User: The target is a bacterial retroviral-like aspartic protease, and the binder is a nanobody. What chemical problem does this site pose?

Target sequence: MLVDGKEIQMGEIFERVRLVGSKGEVEVRALFDSGATYSFVRADVAEQVASVESLPEPMRFATANPNTPVEATKRIVCNFYIDGVRYSDEFLVLDETTEDLIIGAKTMQAWGIKLDLEREKVELTRRDYKLRLL

Starting nanobody: QVQLVESGGGLVQAGGSLRLSCAASGSTISNDYVGWYRQAPGKQRDFLAVISGRGKAEYADSVKGRFTISRDNAKNTAYLQMNSLKVEDTAVYYCAANNIFRGGELYWGQGTQVTVSS

Co-folded model of the target and the binder:
């Protein structure tokens, strides 16, 4: 377990990820969270790397305010690289996150990305860019 | 499992102030929305205020201008500063939180009693 220069917490795994889109690229600290269904990017990060697209309908997320959910109304589509391996997905844009990037369960399942919580590492089970018949 | 513990309640005279704390343990809550509620005897639990992980606050009309919610993510703690207290503010005060990315229901603290005397 590394503590110098890295934040490590039980039940969550952080890794450096290179996020690459149509407008540019940035390296960010991504939170891999198997408890989150979707993947998210903070608005300022999204605007640096890709064209931001409006969703046809908002996606709503409950908060601790019973009267007002948070709505995601926008997304980006871009590549993300872990240890040089290329992946891609959509990322819902939310400004409320303290994380630059959150990788959720749908993205991890789509690409065979696994969490090794005992070792506090992200495990890549697919290490190429071959097309797969879905 | 995340646990929330409220503190700072007590007896205060009308016009006075109290600061409530909501300390979390078991996991970090920096991405969670944290809210404050209160319940007087025989009444339903009322929403008071909420704060996002990045510090955006919203208030019920009944407490705007008197109550201020804040958080210190380094201490894994949220606060409710209550000023100009009135007798009708007497209640058990609860904090609650949820992680909006995980879609879970609210998780609640045990509550702290606030009693405002005239």
């Amino acid at each position: 377990m590394l503590v110098d220069g890295k934040e490590i917490q039980m039940g969550e795994i952080f890794e450096r990820v290179r996020l690459v889109g149509s407008k540019g690229e940035v390296e960010v600290r991504a939170l891999f969270d198997s408890g989150a269904t979707y993947s998210f990017v903070r608005a300022d990060v999204a605007e640096q790397v890709a064209s931001v697209e409006s969703l046809p309908e908002p996606m709503r997320f409950a908060t601790a305010n019973p009267n007002t959910p948070v709505e995601a109304t926008k997304r980006i589509v871009c590549n993300f690289y872990i240890d040089g391996v290329r992946y891609s997905d959509e990322f819902l844009v939310l400004d409320e996150t303290t994380e630059d990037l959150i990788i959720g369960a749908k993205t991890m399942q789509a690409w065979g990305i696994k969490l090794d919580l005992e070792r506090e590492k992200v495990e890549l089970t697919r290490r190429d860019y071959k097309l797969r018949l879905l | 499992q995340v646990q929330l513990v409220e503190s700072g309640g007590g007896l205060v005279q009308a016009g006075g102030s109290l600061r409530l704390s909501c300390a979390a343990s078991g996991s970090t809550i920096s991405n969670d929305y944290v809210g404050w509620y209160r319940q007087a005897p025989g009444k339903q639990r009322d929403f008071l205020a909420v704060i996002s992980g990045r510090g955006k606050a919203e208030y019920a009309d009944s407490v705007k201008g008197r109550f201020t919610i804040s958080r210190d993510n380094a201490k894994n703690t949220a606060y409710l500063q209550m000023n100009s207290l009135k007798v009708e503010d007497t209640a058990v005060y609860y904090c609650a939180a949820n992680n909006i990315f995980r879609g879970g229901e609210l998780y609640w603290g045990q509550g702290t009693q606030v009693t405002v005397s005239s």

Model: The site mixes acidic side chains, polar loops and hydrophobic patches, so a binder must cover greasy surface without stranding polar groups away from water. All outcomes here are predictions from modeled complexes, and neither they nor the structures are measured. Numbering runs sequentially along each chain, not by an antibody scheme. Each mutant of the nanobody is compared with the reference, the best design so far.

User: Would glutamate in place of Tyr33, with isoleucine in place of Arg102, hurt the binder's grip?

Model: Yes, predicted binding weakens greatly. Tyr33 in CDR1 rests against target Thr63, Val70 and Glu96, while the binder's Arg102 in CDR3 forms a salt bridge with target Asp33. The mutant cannot be placed reliably, so any explanation is inference: it removes a charge pair and may put acid beside acid.

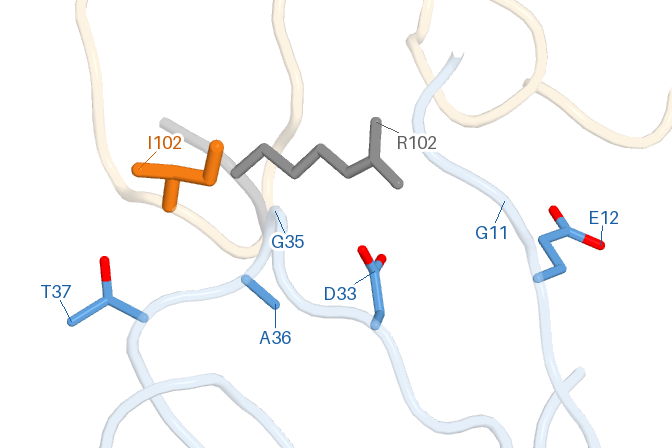
Isoleucine in place of Arg102 near target Asp33 and Gly35, with the old side chain gray, the new orange and the target blue. Throughout, dashed lines are the polar contacts of just the one model drawn; only those that persist from model to model count as bonds in the text.

User: Is serine in place of Gly53, with arginine in place of Glu58, an upgrade?

Model: No, a large predicted downgrade. Ser53 in CDR2 adds a hydrogen bond to the backbone of target Glu96, but Arg58 gives up the bond to target Asn65 and leans on target Thr68. That loss may matter, though neither mutation is isolated.

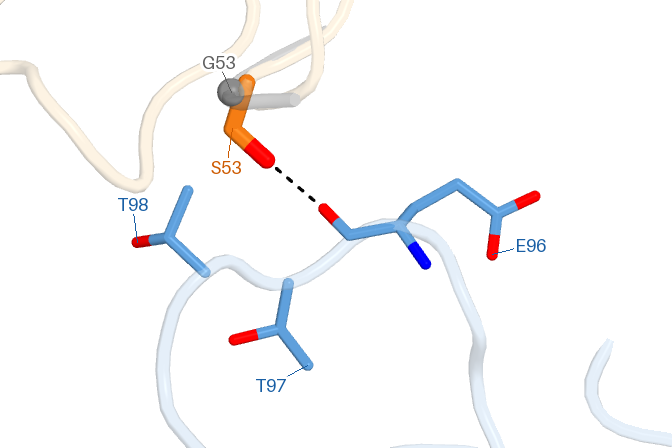
Serine in place of Gly53, with target Glu96, Thr97 and Thr98.

User: What is your verdict on arginine in place of Ser30, leucine in place of Val34 and asparagine in place of Ser52: help, hindrance or neither?

Model: Neither, by prediction. Arg30 in CDR1 gains salt bridges to target Glu12 and Glu99, but the binder's Asn31 loses its bond to the backbone of target Thr98, perhaps offsetting them. Leu34 and Asn52 only graze the target.

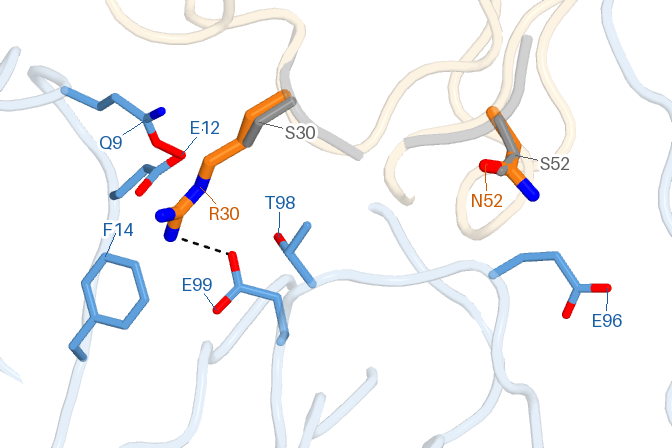
Arginine in place of Ser30 and asparagine in place of Ser52, with target Glu12, Glu96 and Glu99.

User: Before I order phenylalanine in place of Tyr33 with proline in place of Leu106, does the pair hurt binding?

Model: Yes, modeled binding suffers. Phe33 keeps the tyrosine's packing partners, whereas Pro106 loses the leucine's contact with target Ala64. Proline also restricts the CDR3 backbone, making it the likelier cause.

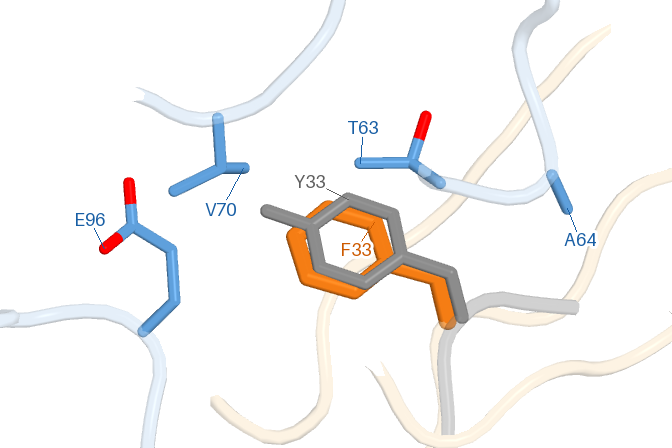
Phenylalanine in place of Tyr33, with target Thr63, Val70 and Glu96.

User: Do arginine in place of Thr28, tryptophan in place of Asn31 and tryptophan in place of Phe101 impair binding?

Model: Yes, predicted binding is impaired. Trp31 forfeits hydrogen bonds to target Thr98 and Glu99. Arg28 reaches target Phe14 but approaches the like charge of target Arg29. Phe101 in CDR3 occupies a largely hydrophobic pocket of target Phe40, Leu94, Thr97 and Ile102; the bulkier tryptophan leaves Leu94 and Thr97 and hydrogen-bonds to target Asp33. Any of these could contribute.

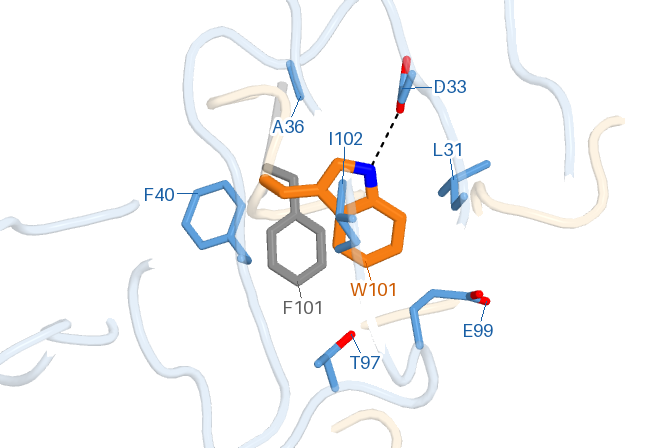
Tryptophan in place of Phe101, with target Leu31, Asp33, Phe40 and Ile102.

User: Would phenylalanine in place of Gly35, alanine in place of Ser52 and leucine in place of Phe101 loosen the grip?

Model: Yes, the predicted grip weakens. Phe35 meets target Asn65 and Ala52 meets target Glu96, while Leu101 loses target Leu94. The binder's Tyr37 also loses its bond to the backbone of target Ala64, and its Phe47 leaves target Asn65, suggesting that the added ring crowds that loop.

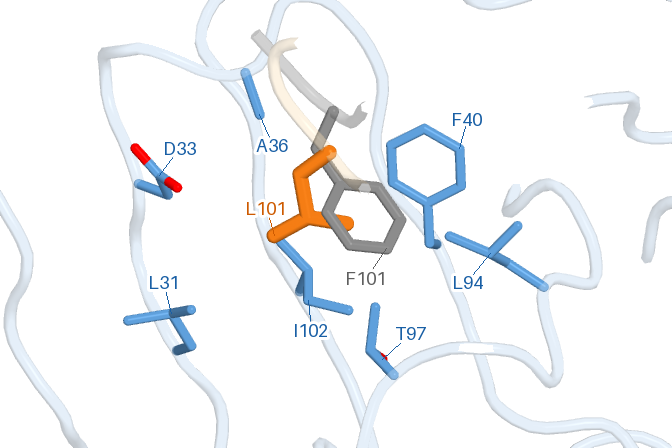
Leucine in place of Phe101, with target Phe40, Leu94, Thr97 and Ile102.

User: Is glycine in place of Ser30, with histidine in place of Arg54, an upgrade?

Model: No, a computed downgrade. Position 30 only brushes the target either way. Arg54 in CDR2, despite lying near target Arg42, makes a salt bridge and a backbone hydrogen bond with target Asp95. The shorter, mostly neutral histidine bonds to the backbone of target Thr97 instead, probably a poor exchange.

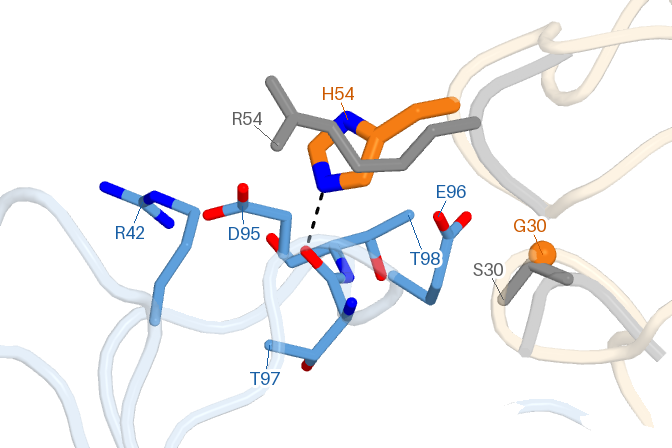
Histidine in place of Arg54 and glycine in place of Ser30, with target Arg42, Asp95 and Thr97.

User: And leucine in place of Phe101 alone: help, hindrance or neither?

Model: A predicted hindrance. Leucine keeps target Phe40 and Ile102 but loses Leu94 and Thr97. The smaller side chain seems to fill this pocket less completely than the flat ring.

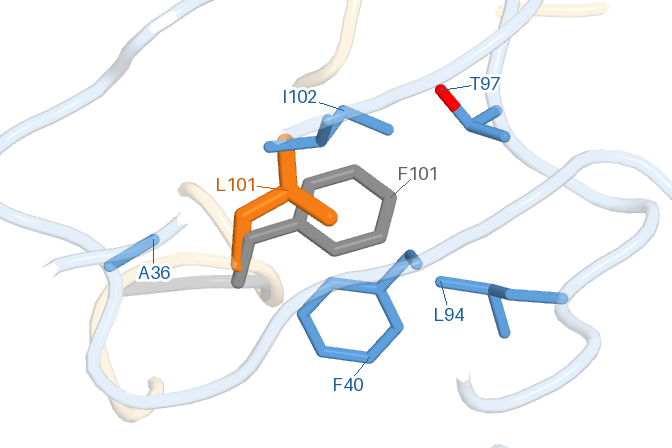
Leucine in place of Phe101, with target Phe40, Leu94, Thr97 and Ile102.

User: Before I order phenylalanine in place of Tyr33, glutamine in place of Glu58 and threonine in place of Gly104, do they hurt binding?

Model: No, they are predicted to help, and this mutant becomes the reference. Phe33 packs as before, Gln58 keeps the bond to target Asn65 without a charge, and Thr104 makes no lasting contact. The binder's Arg54 now also packs against target Asp95, and its Arg102 against target Glu12 and Asp33. No single mutation can take the credit.

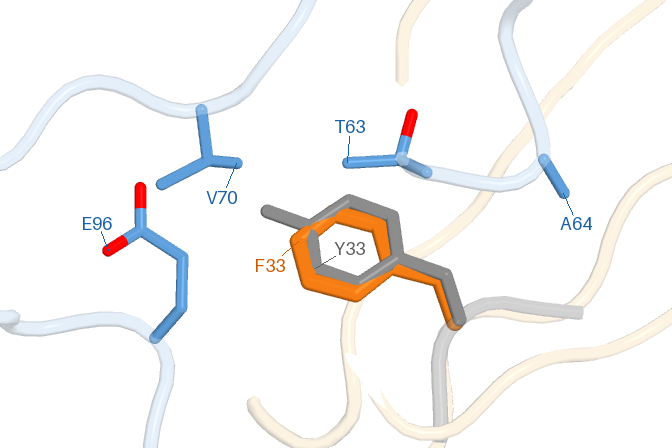
Phenylalanine in place of Tyr33, with target Thr63, Ala64, Val70 and Glu96.

User: Does phenylalanine in place of Ile29 impair binding?

Model: No, predicted binding is left intact. Neither side chain at this CDR1 position engages the target, and the reference stands.

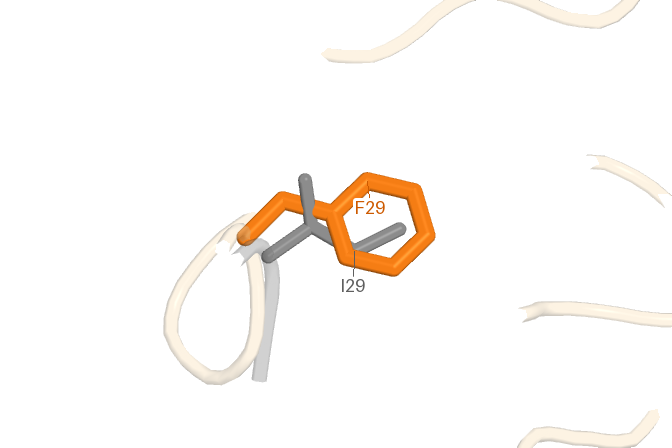
Phenylalanine in place of Ile29, with no target residue near enough to draw.

User: Would arginine in place of Leu106 hurt the grip?

Model: Yes, it is expected to weaken binding. Arginine still touches target Ala64, but the binder's Arg102 stops packing against target Glu12. A small nonpolar neighbor offers a charge no partner, which may explain why leucine fares better.

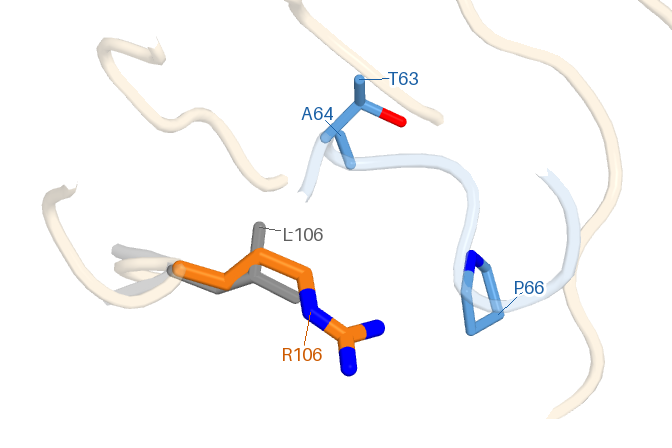
Arginine in place of Leu106, with target Thr63, Ala64 and Pro66.

User: Is it an upgrade to have alanine in place of Val34, asparagine in place of Gln58 and glutamate in place of Thr104?

Model: No, a predicted downgrade. Ala34 and Glu104 have no steady contacts. Asn58 loses the hydrogen bond to target Asn65, and the binder's Asn98 loses its bond to the backbone of target Ala64. A looser hold on that loop is a plausible cause.

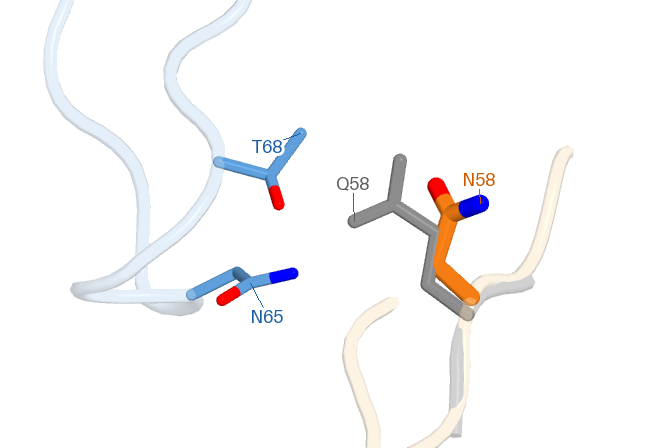
Asparagine in place of Gln58, with target Asn65 and Thr68.

User: What is the verdict on proline in place of Val34 with leucine in place of Phe101?

Model: Neither help nor hindrance, by prediction, so the reference stays. Pro34 sits clear of the target. Leu101 again loses target Leu94 but here keeps Thr97, and the binder's Gly53 gains a backbone bond to target Glu96. Contacts also fall away elsewhere, so it is unclear why leucine is tolerated here.

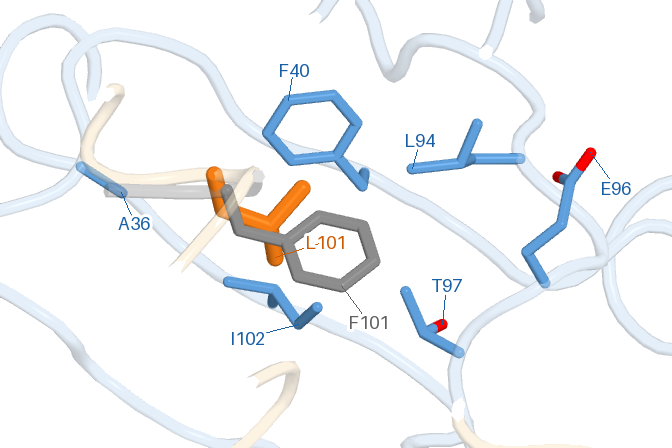
Leucine in place of Phe101, with target Phe40, Leu94, Thr97 and Ile102.

User: Before I order serine in place of Gln58 with alanine in place of Phe101, does that hurt binding?

Model: Yes, predicted binding suffers badly. Ser58 still bonds to target Asn65, but Ala101 retains only target Phe40. Leaving the hydrophobic pocket mostly empty is the likelier cause.

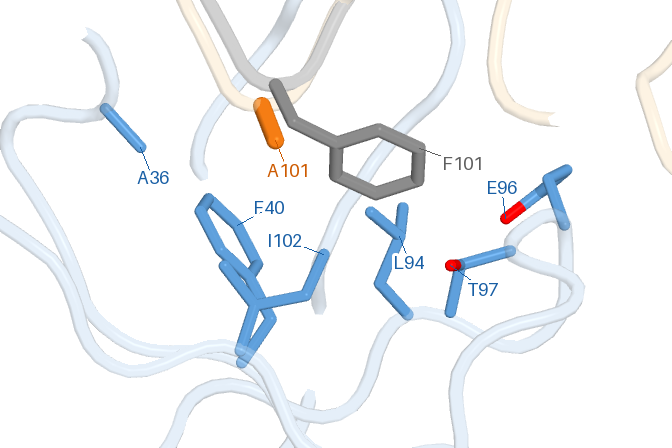
Alanine in place of Phe101, with target Phe40, Leu94, Thr97 and Ile102.

User: Does tyrosine in place of Asp32, with glutamate in place of Gly103, impair binding?

Model: No, it improves modeled binding, and both mutations join the reference. Glu103 in CDR3 lies against target Phe61, which the glycine does not reach, presumably using its nonpolar stem. Position 32 stays off the target, though an indirect contribution is possible.

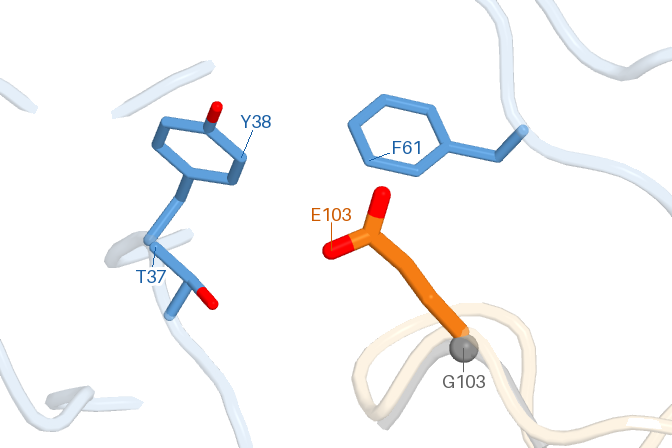
Glutamate in place of Gly103, with target Thr37, Tyr38 and Phe61.

User: Would tyrosine in place of Val50, with arginine in place of Gly53, hurt the grip?

Model: Yes, greatly, according to the prediction. Val50 in CDR2 sits against target Ala64 and Asn65, and Gly53 skims target Glu96 and Thr98. No trustworthy complex emerges for the mutant, so crowding by the larger side chains is only a guess.

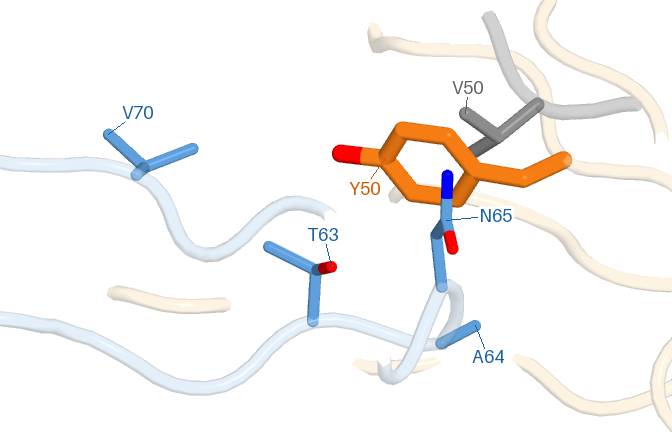
Tyrosine in place of Val50, with target Thr63, Ala64 and Asn65.

User: Is isoleucine in place of Val50, with proline in place of Ile100, an upgrade?

Model: No, a steep predicted downgrade. Ile50 keeps the valine's partners, but Pro100 trades target Thr63 and Val70 for Phe61, and the binder's Gln58 loses its bond to target Asn65. Proline may reshape CDR3, though added bulk at position 50 could also matter.

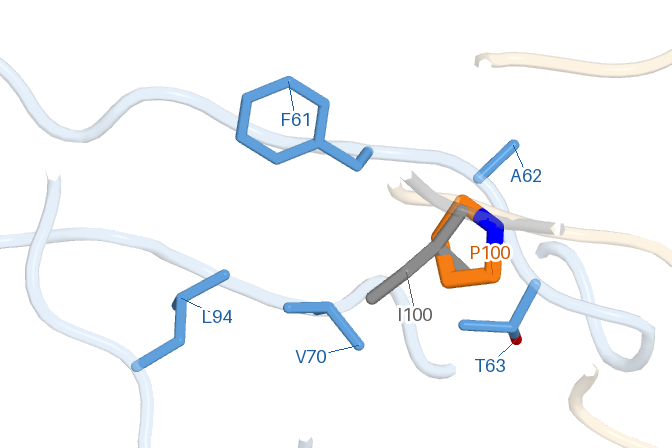
Proline in place of Ile100, with target Phe61, Thr63 and Val70.

User: Threonine in place of Ala96: help, hindrance or neither?

Model: A predicted help, and it enters the reference. Either residue, at the base of CDR3, only grazes target Ala64, so the effect looks indirect. The binder's Tyr37, Ser52 and Ile100 gain packing on target Ala64, Glu96 and Phe61 respectively, although its Asn98 loses the bond to the target's Ala64 backbone.

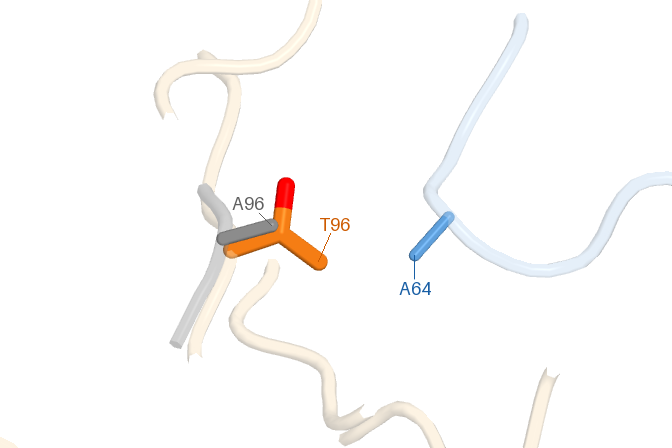
Threonine in place of Ala96, with target Ala64.

User: Which design comes out best, and what does this target want?

Model: That last mutant, which is predicted to bind far better than the start, with a confidently modeled interface. It carries Tyr32, Phe33, Gln58, Thr96, Glu103 and Thr104.

Final nanobody: QVQLVESGGGLVQAGGSLRLSCAASGSTISNYFVGWYRQAPGKQRDFLAVISGRGKAQYADSVKGRFTISRDNAKNTAYLQMNSLKVEDTAVYYCTANNIFRETELYWGQGTQVTVSS

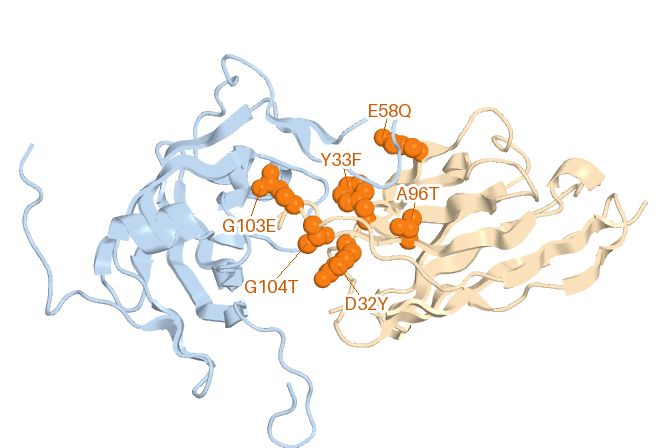
The whole final complex, with the target pale blue, the binder pale orange and side chains that differ from the start as orange spheres.

The predictions favor a hydrophobic center: binder Phe101 in the pocket of target Phe40, Leu94, Thr97 and Ile102, with binder Phe33 and Ile100 covering target Val70, and binder Glu103 against target Phe61. Around it they favor binder arginines at 54, facing target Asp95, and at 102, facing target Glu12 and Asp33. Hydrogen bonds from binder Asn31 to target Thr98 and from binder Gln58 to target Asn65 secure the edges. Near target Ala64, they favor binder Tyr37, Phe47, Val50, Thr96 and Leu106.

They disfavor arginine at binder position 106 and, usually, a smaller residue at 101. Mutants with proline at 100 or 106, or extra bulk at 35, 50 or 53, also fare worse, although those mutations never appear alone.